Questions on a nanobody against an ESAT-6-like protein

Target, an ESAT-6-like protein from Eubacteriales: MAQGKIIVETAQLDAASAKVGELAGTYKGEYEKLYKLVEELQASWAGADNTAYTTQIEGFRDDFEKMYTLMTDYSDFLKTTAKRYRDTQDERKTAAAKLRTNA
Starting nanobody, the first template, numbered sequentially along the chain: QVQLVESGGGSVQAGGSLRLSCAASGSTSSIRYLGWFRQAPGKEREGVAALYTKGGTTYYADSVKGRFTVSLDNAKNTVYLQMNSLKPEDTALYYCAAKVKKAIGALRPEPYDYWGQGTQVTVSA

Predicted starting complex, target first:
Amino acid sequence: MAQGKIIVETAQLDAASAKVGELAGTYKGEYEKLYKLVEELQASWAGADNTAYTTQIEGFRDDFEKMYTLMTDYSDFLKTTAKRYRDTQDERKTAAAKLRTNA
Amino acid sequence: QVQLVESGGGSVQAGGSLRLSCAASGSTSSIRYLGWFRQAPGKEREGVAALYTKGGTTYYADSVKGRFTVSLDNAKNTVYLQMNSLKPEDTALYYCAAKVKKAIGALRPEPYDYWGQGTQVTVSA
């Protein structure tokens, strides 16, 4: 019986998880700065009707937050997947060691 | 429907501290912003501090930055305003407000949908 060997580089999954998490944090920080700037600009905006503008801008905040959530969910998925593969590999090593002690 | 009940107002000497509380009830999951506003006699109602509920971002009027802190206890649906280094010019009726609509203006009163009755803060020289 020819058996293929599946090699999963859990370290690459952990690294990708950390990188995506870092980028998510940076992304969140930038759009939060954007919304602080919008408040400052709105405070100095005299005499203009900006109701549609303010509704659209607040709506975009929801979109930024959805993307942030997707990024953090993906980061968590990568981390959990790496752990699952690592645990499976450890179980196989333990089973192999037990067979040797019976020899 | 959102109901807001303020507490914690009172009299204090300049340099003192007070902590205001605002308990929210009803359809609280729809609240996007919780804000503190104040109105002194003969003046327009002005924004003091606000908090965006979906991420905790806070907004402060320039006149209170570094002295006031807004915070939210999600388990109690209660927003707080910690007021330190109080000055006589902080004397006002303080209102809690909730914004459920999608509109920019965290420190502007016009977009806010629900208001408390207010709690008086008096700071003597």
């Amino acid at each position: 019986m020819a058996q293929g060997k599946i090699i999963v580089e859990t370290a690459q999954l952990d690294a990708a998880s950390a990188k995506v998490g870092e980028l998510a944090g940076t992304y969140k920080g930038e759009y939060e700065k954007l919304y602080k700037l919008v408040e400052e600009l709105q405070a100095s905006w005299a005499g203009a009707d900006n109701t549609a503008y303010t509704t659209q801008i607040e709506g975009f905040r929801d979109d930024f937050e959805k993307m942030y959530t997707l990024m953090t969910d993906y980061s968590d998925f990568l981390k959990t997947t790496a752990k699952r593969y690592r645990d499976t590999q450890d179980e196989r090593k333990t089973a192999a060691a037990k067979l040797r002690t019976n020899a | 429907q959102v109901q807001l009940v303020e507490s914690g107002g009172g009299s204090v000497q300049a340099g003192g501290s007070l902590r205001l509380s605002c308990a929210a009830s009803g359809s609280t999951s729809s609240i996007r912003y919780l804000g503190w506003f104040r109105q002194a006699p003969g003046k327009e109602r002005e924004g003091v501090a606000a908090l965006y509920t979906k991420g905790g971002t806070t907004y402060y009027a320039d006149s209170v930055k570094g002295r006031f802190t807004v915070s939210l206890d999600n388990a109690k649906n209660t927003v707080y305003l910690q007021m330190n280094s109080l000055k006589p010019e902080d004397t006002a009726l303080y209102y809690c407000a909730a914004k459920v609509k999608k509109a920019i203006g965290a420190l502007r009163p016009e977009p806010y949908d629900y208001w408390g009755q207010g709690t008086q803060v008096t700071v003597s020289a």
Every structure and every binding outcome below is computed, and none has been measured.

What happens when two CDR2 residues of the template change together, Thr57 to asparagine (T57N) and Tyr59 to serine (Y59S)?

Prediction: the mutant loses affinity, and the template stays. In the template, Thr57 hydrogen-bonds to the target's Glu32, while Tyr59 packs against the target's Lys36 and Glu39 and hydrogen-bonds to its Arg61. The model finds no reliable placement for the mutant, so its new contacts are unknown. Serine has no aromatic ring to replace that packing, which may explain the loss, but the two swaps are not separated.

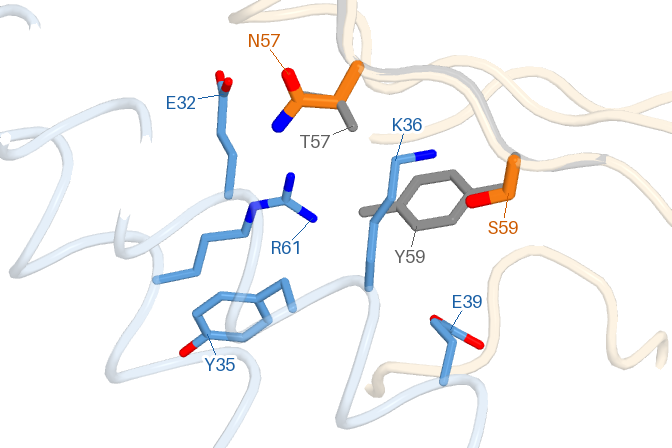
T57N and Y59S laid onto the earlier design's pose, with old side chains gray, new ones orange, and the target's Glu32, Tyr35, Lys36, Glu39 and Arg61 blue. In every panel, a dashed line is a polar contact in that particular model; the discussion ignores those that don't recur across predictions.

How does the template respond to R32K in CDR1 together with Y52R in CDR2?

Prediction: affinity is essentially unchanged, so neither swap is kept. Arg32 packs on the target's Glu58 and forms salt bridges with Glu58 and Asp62; Lys32 holds no steady contact. Tyr52 packs on the target's Arg61 and Glu65 and hydrogen-bonds to Glu65. Arg52 instead pairs with Glu58 and Glu65, but it also sits close to Arg61, which carries the same charge. Nearby, the binder's Lys54 shifts its salt bridge from Asp62 to Glu65. Charge gained and charge repelled may roughly cancel.

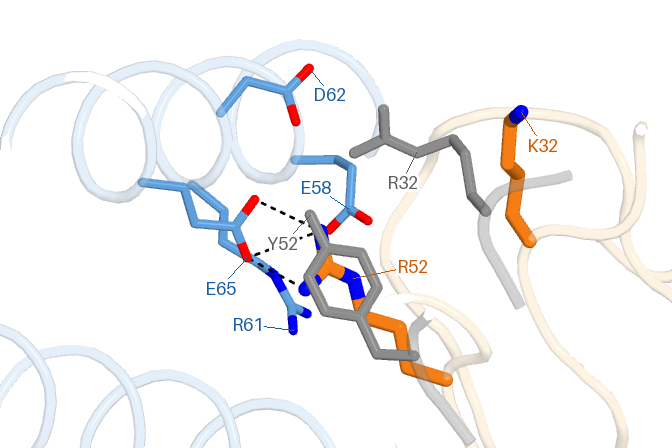
R32K and Y52R, with the target's Glu58, Arg61, Asp62 and Glu65.

What does I104S, a single swap in CDR3, do to the mutant?

Prediction: it is predicted to weaken binding, and the template keeps Ile104. That side chain packs among the target's Tyr35, Val38, Gln42, Thr54, Ile57 and Glu58, a patch with a distinctly greasy part. No dependable pose emerges for the serine version. Since this swap stands alone, the loss belongs to it; the likely reason is that serine is too small and too polar to fill the same place.

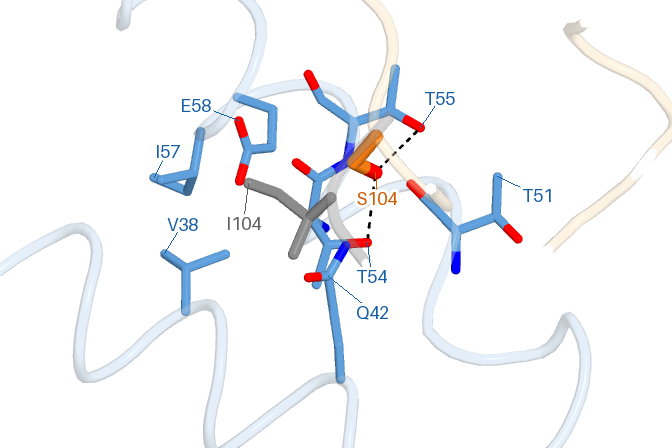
I104S, with the target's Val38, Gln42, Thr51, Thr54, Thr55, Ile57 and Glu58.

Can histidine replace Arg32 in CDR1 (R32H) while glutamine replaces Arg108 in CDR3 (R108Q)?

Prediction: there is no real change in affinity, and the template stays as it is. Arg32 gives up its packing on Glu58 and its salt bridges with Glu58 and Asp62, both target residues; His32 keeps a hydrogen bond to Glu58. Arg108 only grazes the target's Gln42, and Gln108 makes no lasting contact. Perhaps the remaining polar contact at position 32 is enough here, though the paired swap blurs that reading.

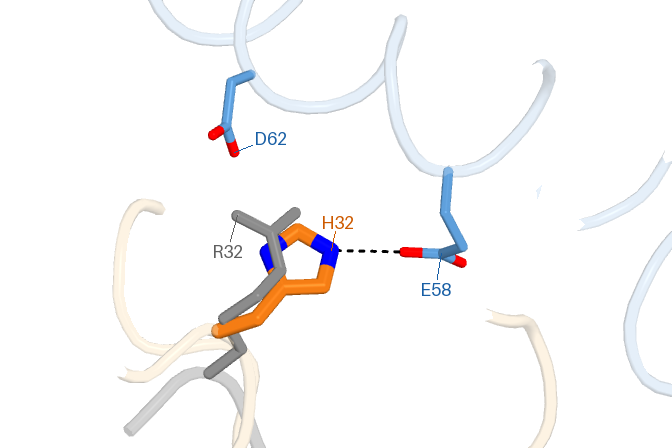
R32H, with the target's Glu58 and Asp62.

What follows from K54S in CDR2 combined with K99L in CDR3?

Prediction: a loss of affinity, so both lysines remain in the template. Lys54 forms a salt bridge with the target's Asp62, whereas Lys99 has no stable contact with the target. The mutant's own interface cannot be modelled with confidence. Serine carries no charge to answer Asp62, a plausible reason for the loss, but K99L cannot be cleared of blame.

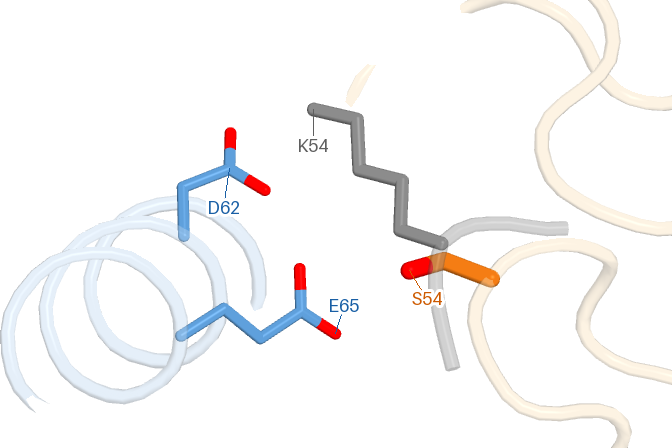
K54S, with the target's Asp62 and Glu65.

What if Tyr52 in CDR2 becomes phenylalanine (Y52F) and Arg108 in CDR3 becomes threonine (R108T)?

Prediction: affinity increases, and both swaps enter the template. Phe52 keeps Tyr52's packing on the target's Arg61 and Glu65 but drops the hydrogen bond to Glu65. Thr108 makes no steady contact, where Arg108 had only brushed Gln42. Elsewhere, the binder's Arg32 side chain adds a hydrogen bond to the backbone of Glu58. The ring at position 52 seems to matter more than its hydroxyl, although R108T may share in the gain.

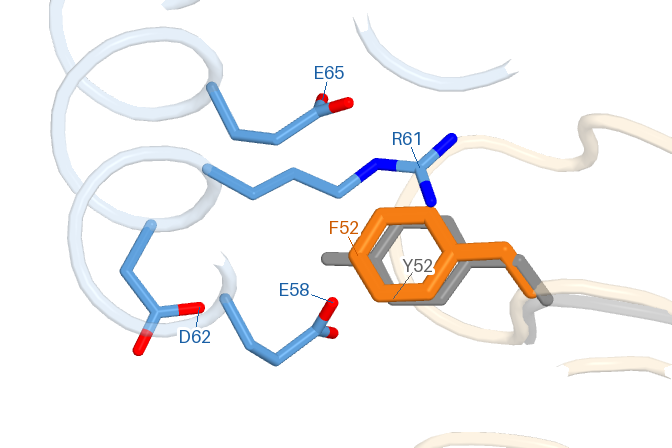
Y52F, with the target's Glu58, Arg61, Asp62 and Glu65.

How does the updated template take K102Q and G105H, both in CDR3?

Prediction: affinity falls sharply, and neither swap is kept. Lys102 forms a salt bridge with the target's Asp62, packs on Glu58, and hydrogen-bonds to Thr55 through its backbone. Gly105 also uses its backbone, to reach the target's Glu39. The contacts of the mutant stay unresolved. Glutamine lacks the positive charge that suits Asp62, and histidine is far bulkier than glycine; either could be at fault.

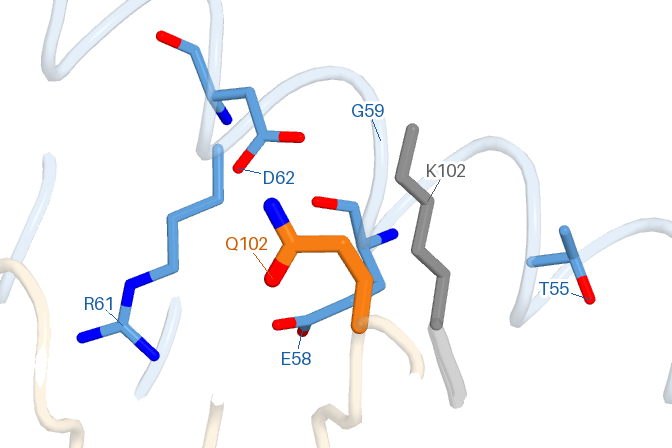
K102Q laid onto the earlier design's pose, with the target's Thr55, Glu58, Gly59, Arg61 and Asp62.

What does the mutant do with R32K in CDR1 and A106V in CDR3?

Prediction: a large loss, leaving the template untouched. Arg32 packs on the target's Glu58, bonds to it through both charge and hydrogen bonding, and pairs with Asp62. Ala106 contributes a backbone hydrogen bond to the target's Glu39. The model gives no trustworthy view of either replacement. Lysine is still positively charged, so missing charge is not an obvious cause, and the contacts leave the result unexplained.

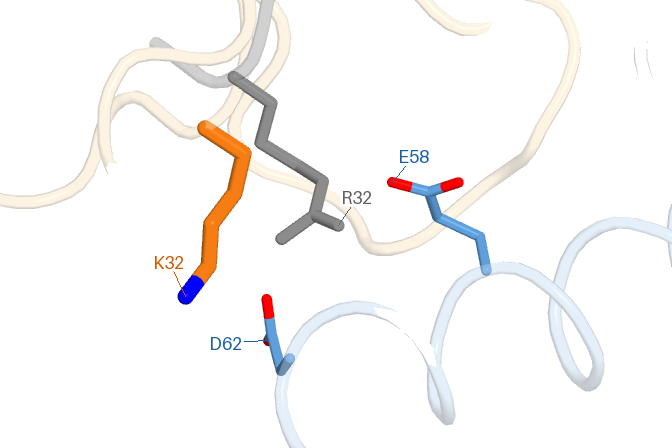
R32K, with the target's Glu58 and Asp62.

What happens if only Thr57 in CDR2 changes, to alanine (T57A)?

Prediction: the swap is predicted to strengthen binding, and Ala57 joins the template. In the template at this point, Thr57 hydrogen-bonds to the target's Glu32 and Arg61 and packs on Lys36. Ala57 merely skims Glu32 and Arg61. The contacts alone do not explain a gain; by inference, the polar group of threonine is dispensable here.

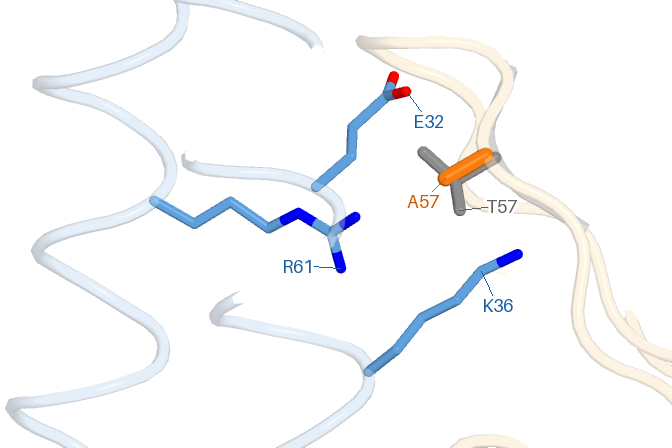
T57A, with the target's Glu32, Lys36 and Arg61.

What do R32N and Y33F, neighboring swaps in CDR1, do together?

Prediction: affinity drops by a large margin, and the template keeps Arg32 and Tyr33. Arg32 meets the target's acidic Glu58 and Asp62 with its positive charge. Tyr33 packs on Glu58 and hydrogen-bonds to Glu58 and Arg61. The mutant's placement is too uncertain to read. Asparagine is uncharged and phenylalanine has no hydroxyl, so lost polar contact is a reasonable suspect, without showing which swap costs more.

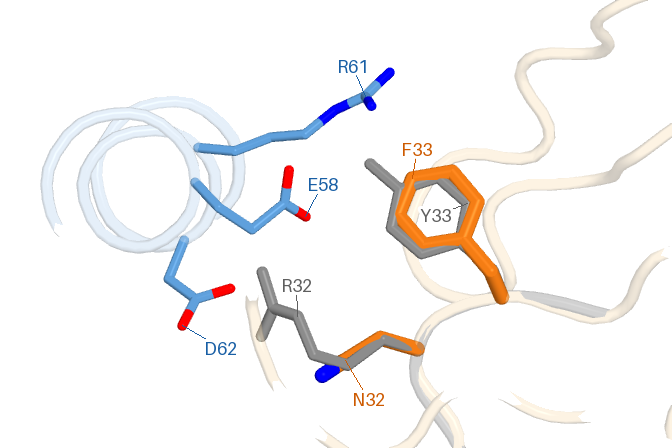
R32N and Y33F laid onto the earlier design's pose, with the target's Glu58, Arg61 and Asp62.

How does the template fare with Y59Q in CDR2 and A103P in CDR3?

Prediction: binding is predicted to weaken greatly, and both swaps are dropped. Tyr59 packs on the target's Lys36 and Glu39 and hydrogen-bonds to Arg61, while Ala103 just grazes Glu58. What the new residues touch cannot be said with confidence. Glutamine is polar but not aromatic, so it may fail to replace the packing; proline's rigidity could also disturb the loop.

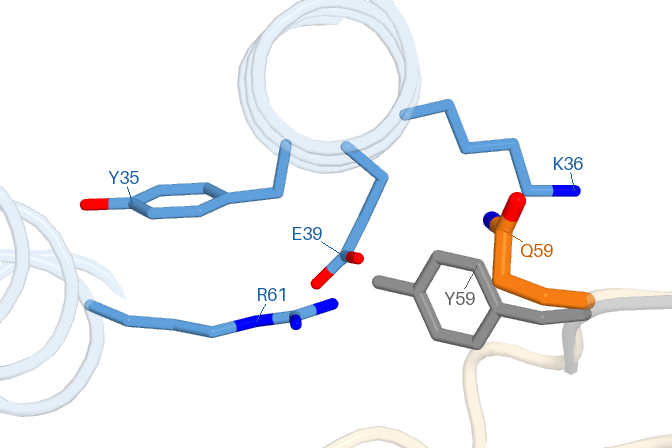
Y59Q laid onto the earlier design's pose, with the target's Tyr35, Lys36, Glu39 and Arg61.

And if CDR2 takes T58G and Y59T side by side?

Prediction: there is a large predicted loss, and the template does not change. Thr58 reaches the target's Lys36 with a backbone hydrogen bond, and Tyr59 supplies its packing on Lys36 and Glu39 and its hydrogen bond to Arg61. The model does not settle on a pose for the mutant. Threonine has a hydroxyl but no ring, which points to the missing aromatic surface, while added flexibility from glycine remains another possibility.

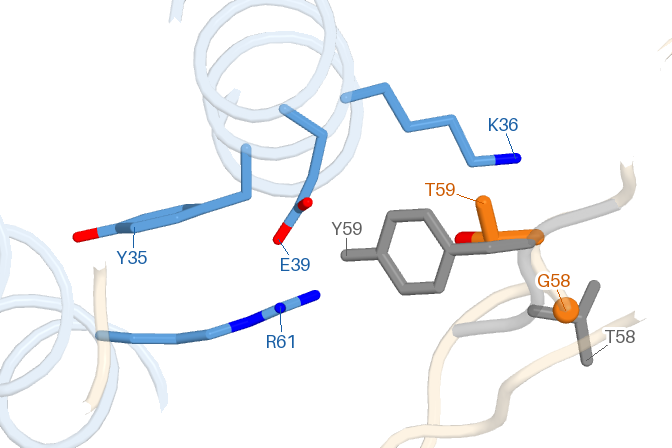
T58G and Y59T laid onto the earlier design's pose, with the target's Tyr35, Lys36, Glu39 and Arg61.

What is the effect of Y33V in CDR1 with A106R in CDR3?

Prediction: the mutant is much weaker, so Tyr33 and Ala106 stay. Tyr33 packs on the target's Glu58 and hydrogen-bonds to Glu58 and Arg61; Ala106 offers its backbone hydrogen bond to Glu39. No replacement contacts can be trusted. Valine can supply neither the ring nor the hydroxyl of tyrosine, a likely handicap, but the large charged residue at 106 arrives at the same time.

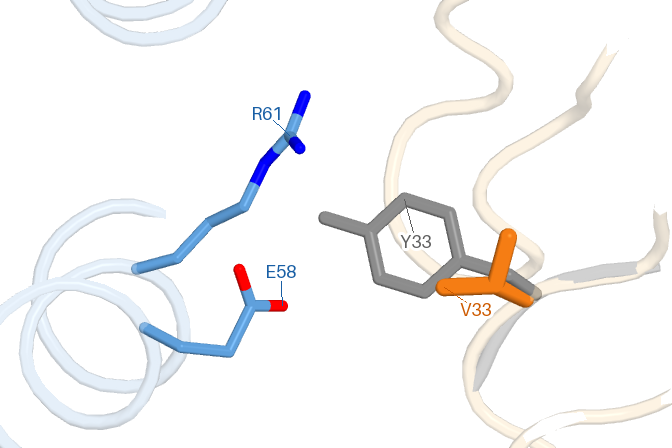
Y33V laid onto the earlier design's pose, with the target's Glu58 and Arg61.

What does A103D, alone in CDR3, bring?

Prediction: affinity decreases markedly, and Ala103 remains in the template. Ala103 makes only glancing contact with the target's Glu58, and the contacts of Asp103 cannot be established. The swap is isolated, so the loss is its own on this template. An acid placed near acidic Glu58 may be repelled, though the model offers no view that tests this.

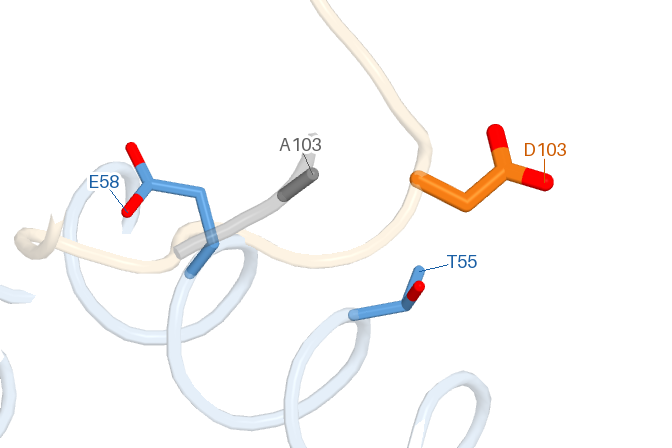
A103D laid onto the earlier design's pose, with the target's Thr55 and Glu58.

How does the mutant behave with R32L in CDR1 and K102N in CDR3?

Prediction: a steep fall in affinity, and neither swap is adopted. Arg32 forms salt bridges with the target's Glu58 and Asp62. Lys102 also pairs with Asp62, packs on Thr55 and Glu58, and hydrogen-bonds to Thr55 through its backbone. The mutant has no dependable modelled interface. Both swaps remove positive charge facing target acids, the likeliest reason for the loss, with no way to divide it between them.

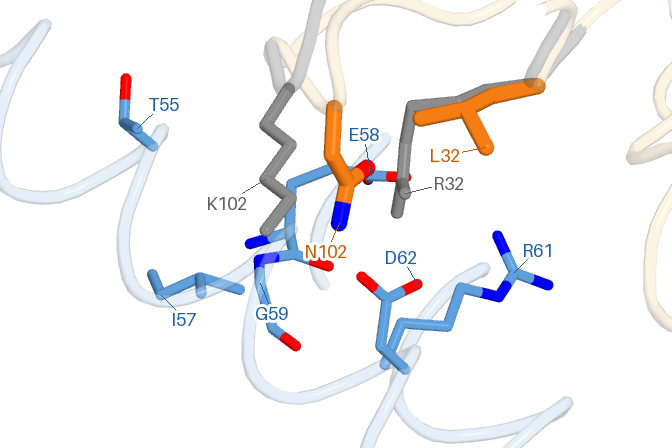
R32L and K102N laid onto the earlier design's pose, with the target's Thr55, Ile57, Glu58, Gly59, Arg61 and Asp62.

What if A103D is paired with A106Y, both in CDR3?

Prediction: affinity increases, and the template takes on both swaps. Asp103 hydrogen-bonds to the target's Thr54. Tyr106 retains the backbone hydrogen bond to Glu39, packs on Glu39 and Glu58, and hydrogen-bonds to Glu58. The binder's Leu107 gains a backbone bond to Glu39 as Gly105 loses its own; Arg32 loses its bond to the backbone of Glu58, and Ile104 its packing there. A103D alone does badly on the same template, so Tyr106 makes the difference beside Asp103, probably through its added aromatic and polar contact. A106Y alone is untested.

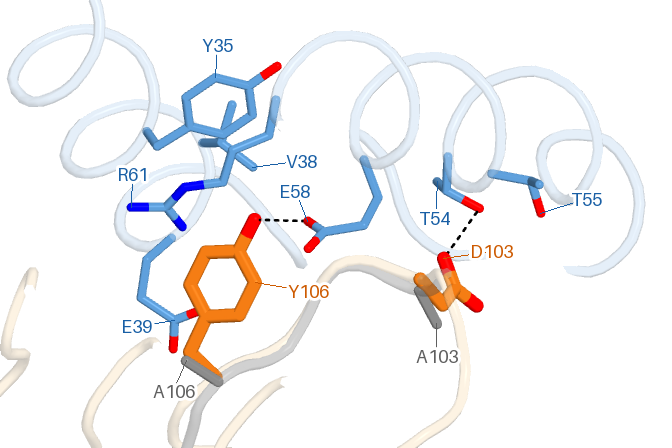
A103D and A106Y, with the target's Tyr35, Val38, Glu39, Thr54, Thr55, Glu58 and Arg61.

How does this template respond to Y33M in CDR1 and F52N in CDR2?

Prediction: binding is predicted to weaken severely, and both aromatic residues stay. Tyr33 packs on the target's Glu58 and hydrogen-bonds to Glu58 and Arg61; Phe52 packs on Arg61 and Glu65. The mutant's contacts are not reliably placed. Neither methionine nor asparagine has an aromatic ring, so lost ring packing is a sensible inference, shared between the two positions.

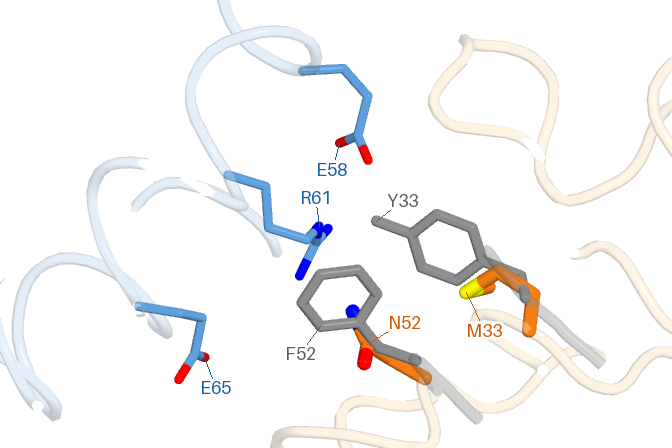
Y33M and F52N, with the target's Glu58, Arg61 and Glu65.

What comes of Y59F in CDR2 with G105S in CDR3?

Prediction: the mutant suffers a large loss of affinity, and the template stands. Tyr59 packs on the target's Lys36 and Glu39 and hydrogen-bonds to Arg61, while Gly105 now touches Glu39 and Gln42 only lightly. The replacements have no confident placement. Phenylalanine keeps the ring but lacks the hydroxyl, so the bond to Arg61 may matter; G105S prevents a firm conclusion.

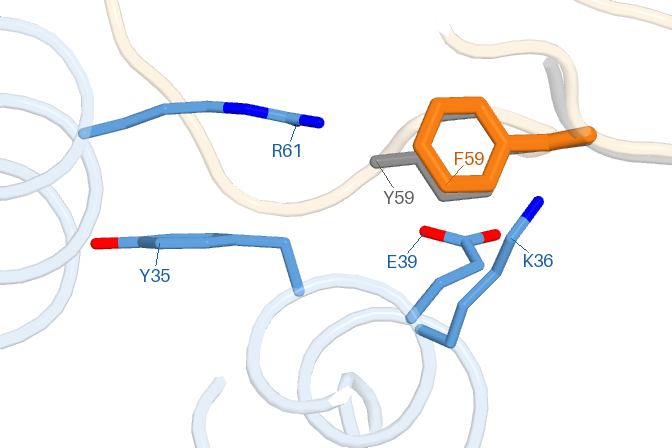
Y59F laid onto the earlier design's pose, with the target's Tyr35, Lys36, Glu39 and Arg61.

Which design is the overall best? It is the last template, carrying Y52F, T57A, A103D, A106Y and R108T, with a large predicted gain over the starting nanobody and a modelled interface of moderate confidence: QVQLVESGGGSVQAGGSLRLSCAASGSTSSIRYLGWFRQAPGKEREGVAALFTKGGATYYADSVKGRFTVSLDNAKNTVYLQMNSLKPEDTALYYCAAKVKKDIGYLTPEPYDYWGQGTQVTVSA

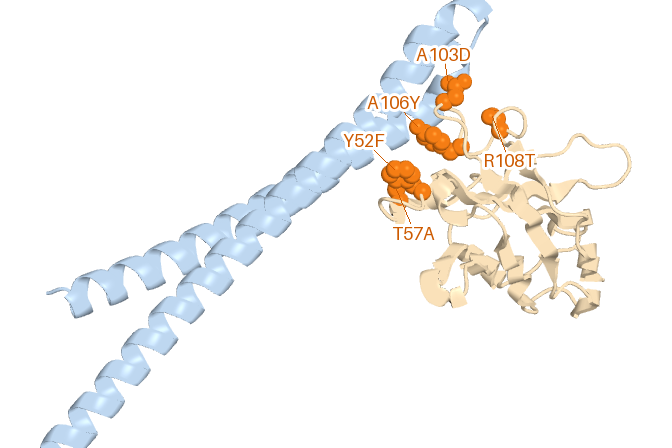
The whole final complex, with the target pale blue, the binder pale orange, and the side chains that differ from the start shown as orange spheres.

What, then, does this target want from a binder? The predictions favor a greasy side chain at position 104, where isoleucine packs among the target's Val38, Gln42, Trp45, Thr54 and Ile57; serine there is costly on its own.

Around that center, they favor positive charge facing the target's acids. Lys54 and Lys102 pair with Asp62, and Arg32 with Glu58 and Asp62. Every mutant that removes a lysine at 54 or 102 loses, though always with a second swap. Position 32 is less clear: lysine or histidine is tolerated in some pairings, while other changes there accompany large losses.

Aromatic residues suit positions 33, 52 and 59. Tyrosine is the safest choice at 33 and 59, where every replacement tried does worse, always in company. At 52, phenylalanine accompanies a gain, arginine leaves affinity about level, and asparagine appears in a losing pair. Tyrosine at 106 helps when aspartate is at 103; that aspartate without it is harmful, and valine or arginine at 106 appears only in losing pairs.

Small residues fit elsewhere. Alanine at 57 is predicted to be better than threonine, and glycine at 105 is best left alone, since histidine and serine there both feature in large losses. The changes to avoid are a polar residue at 104, loss of the lysines facing Asp62, and loss of the tyrosines at 33 and 59.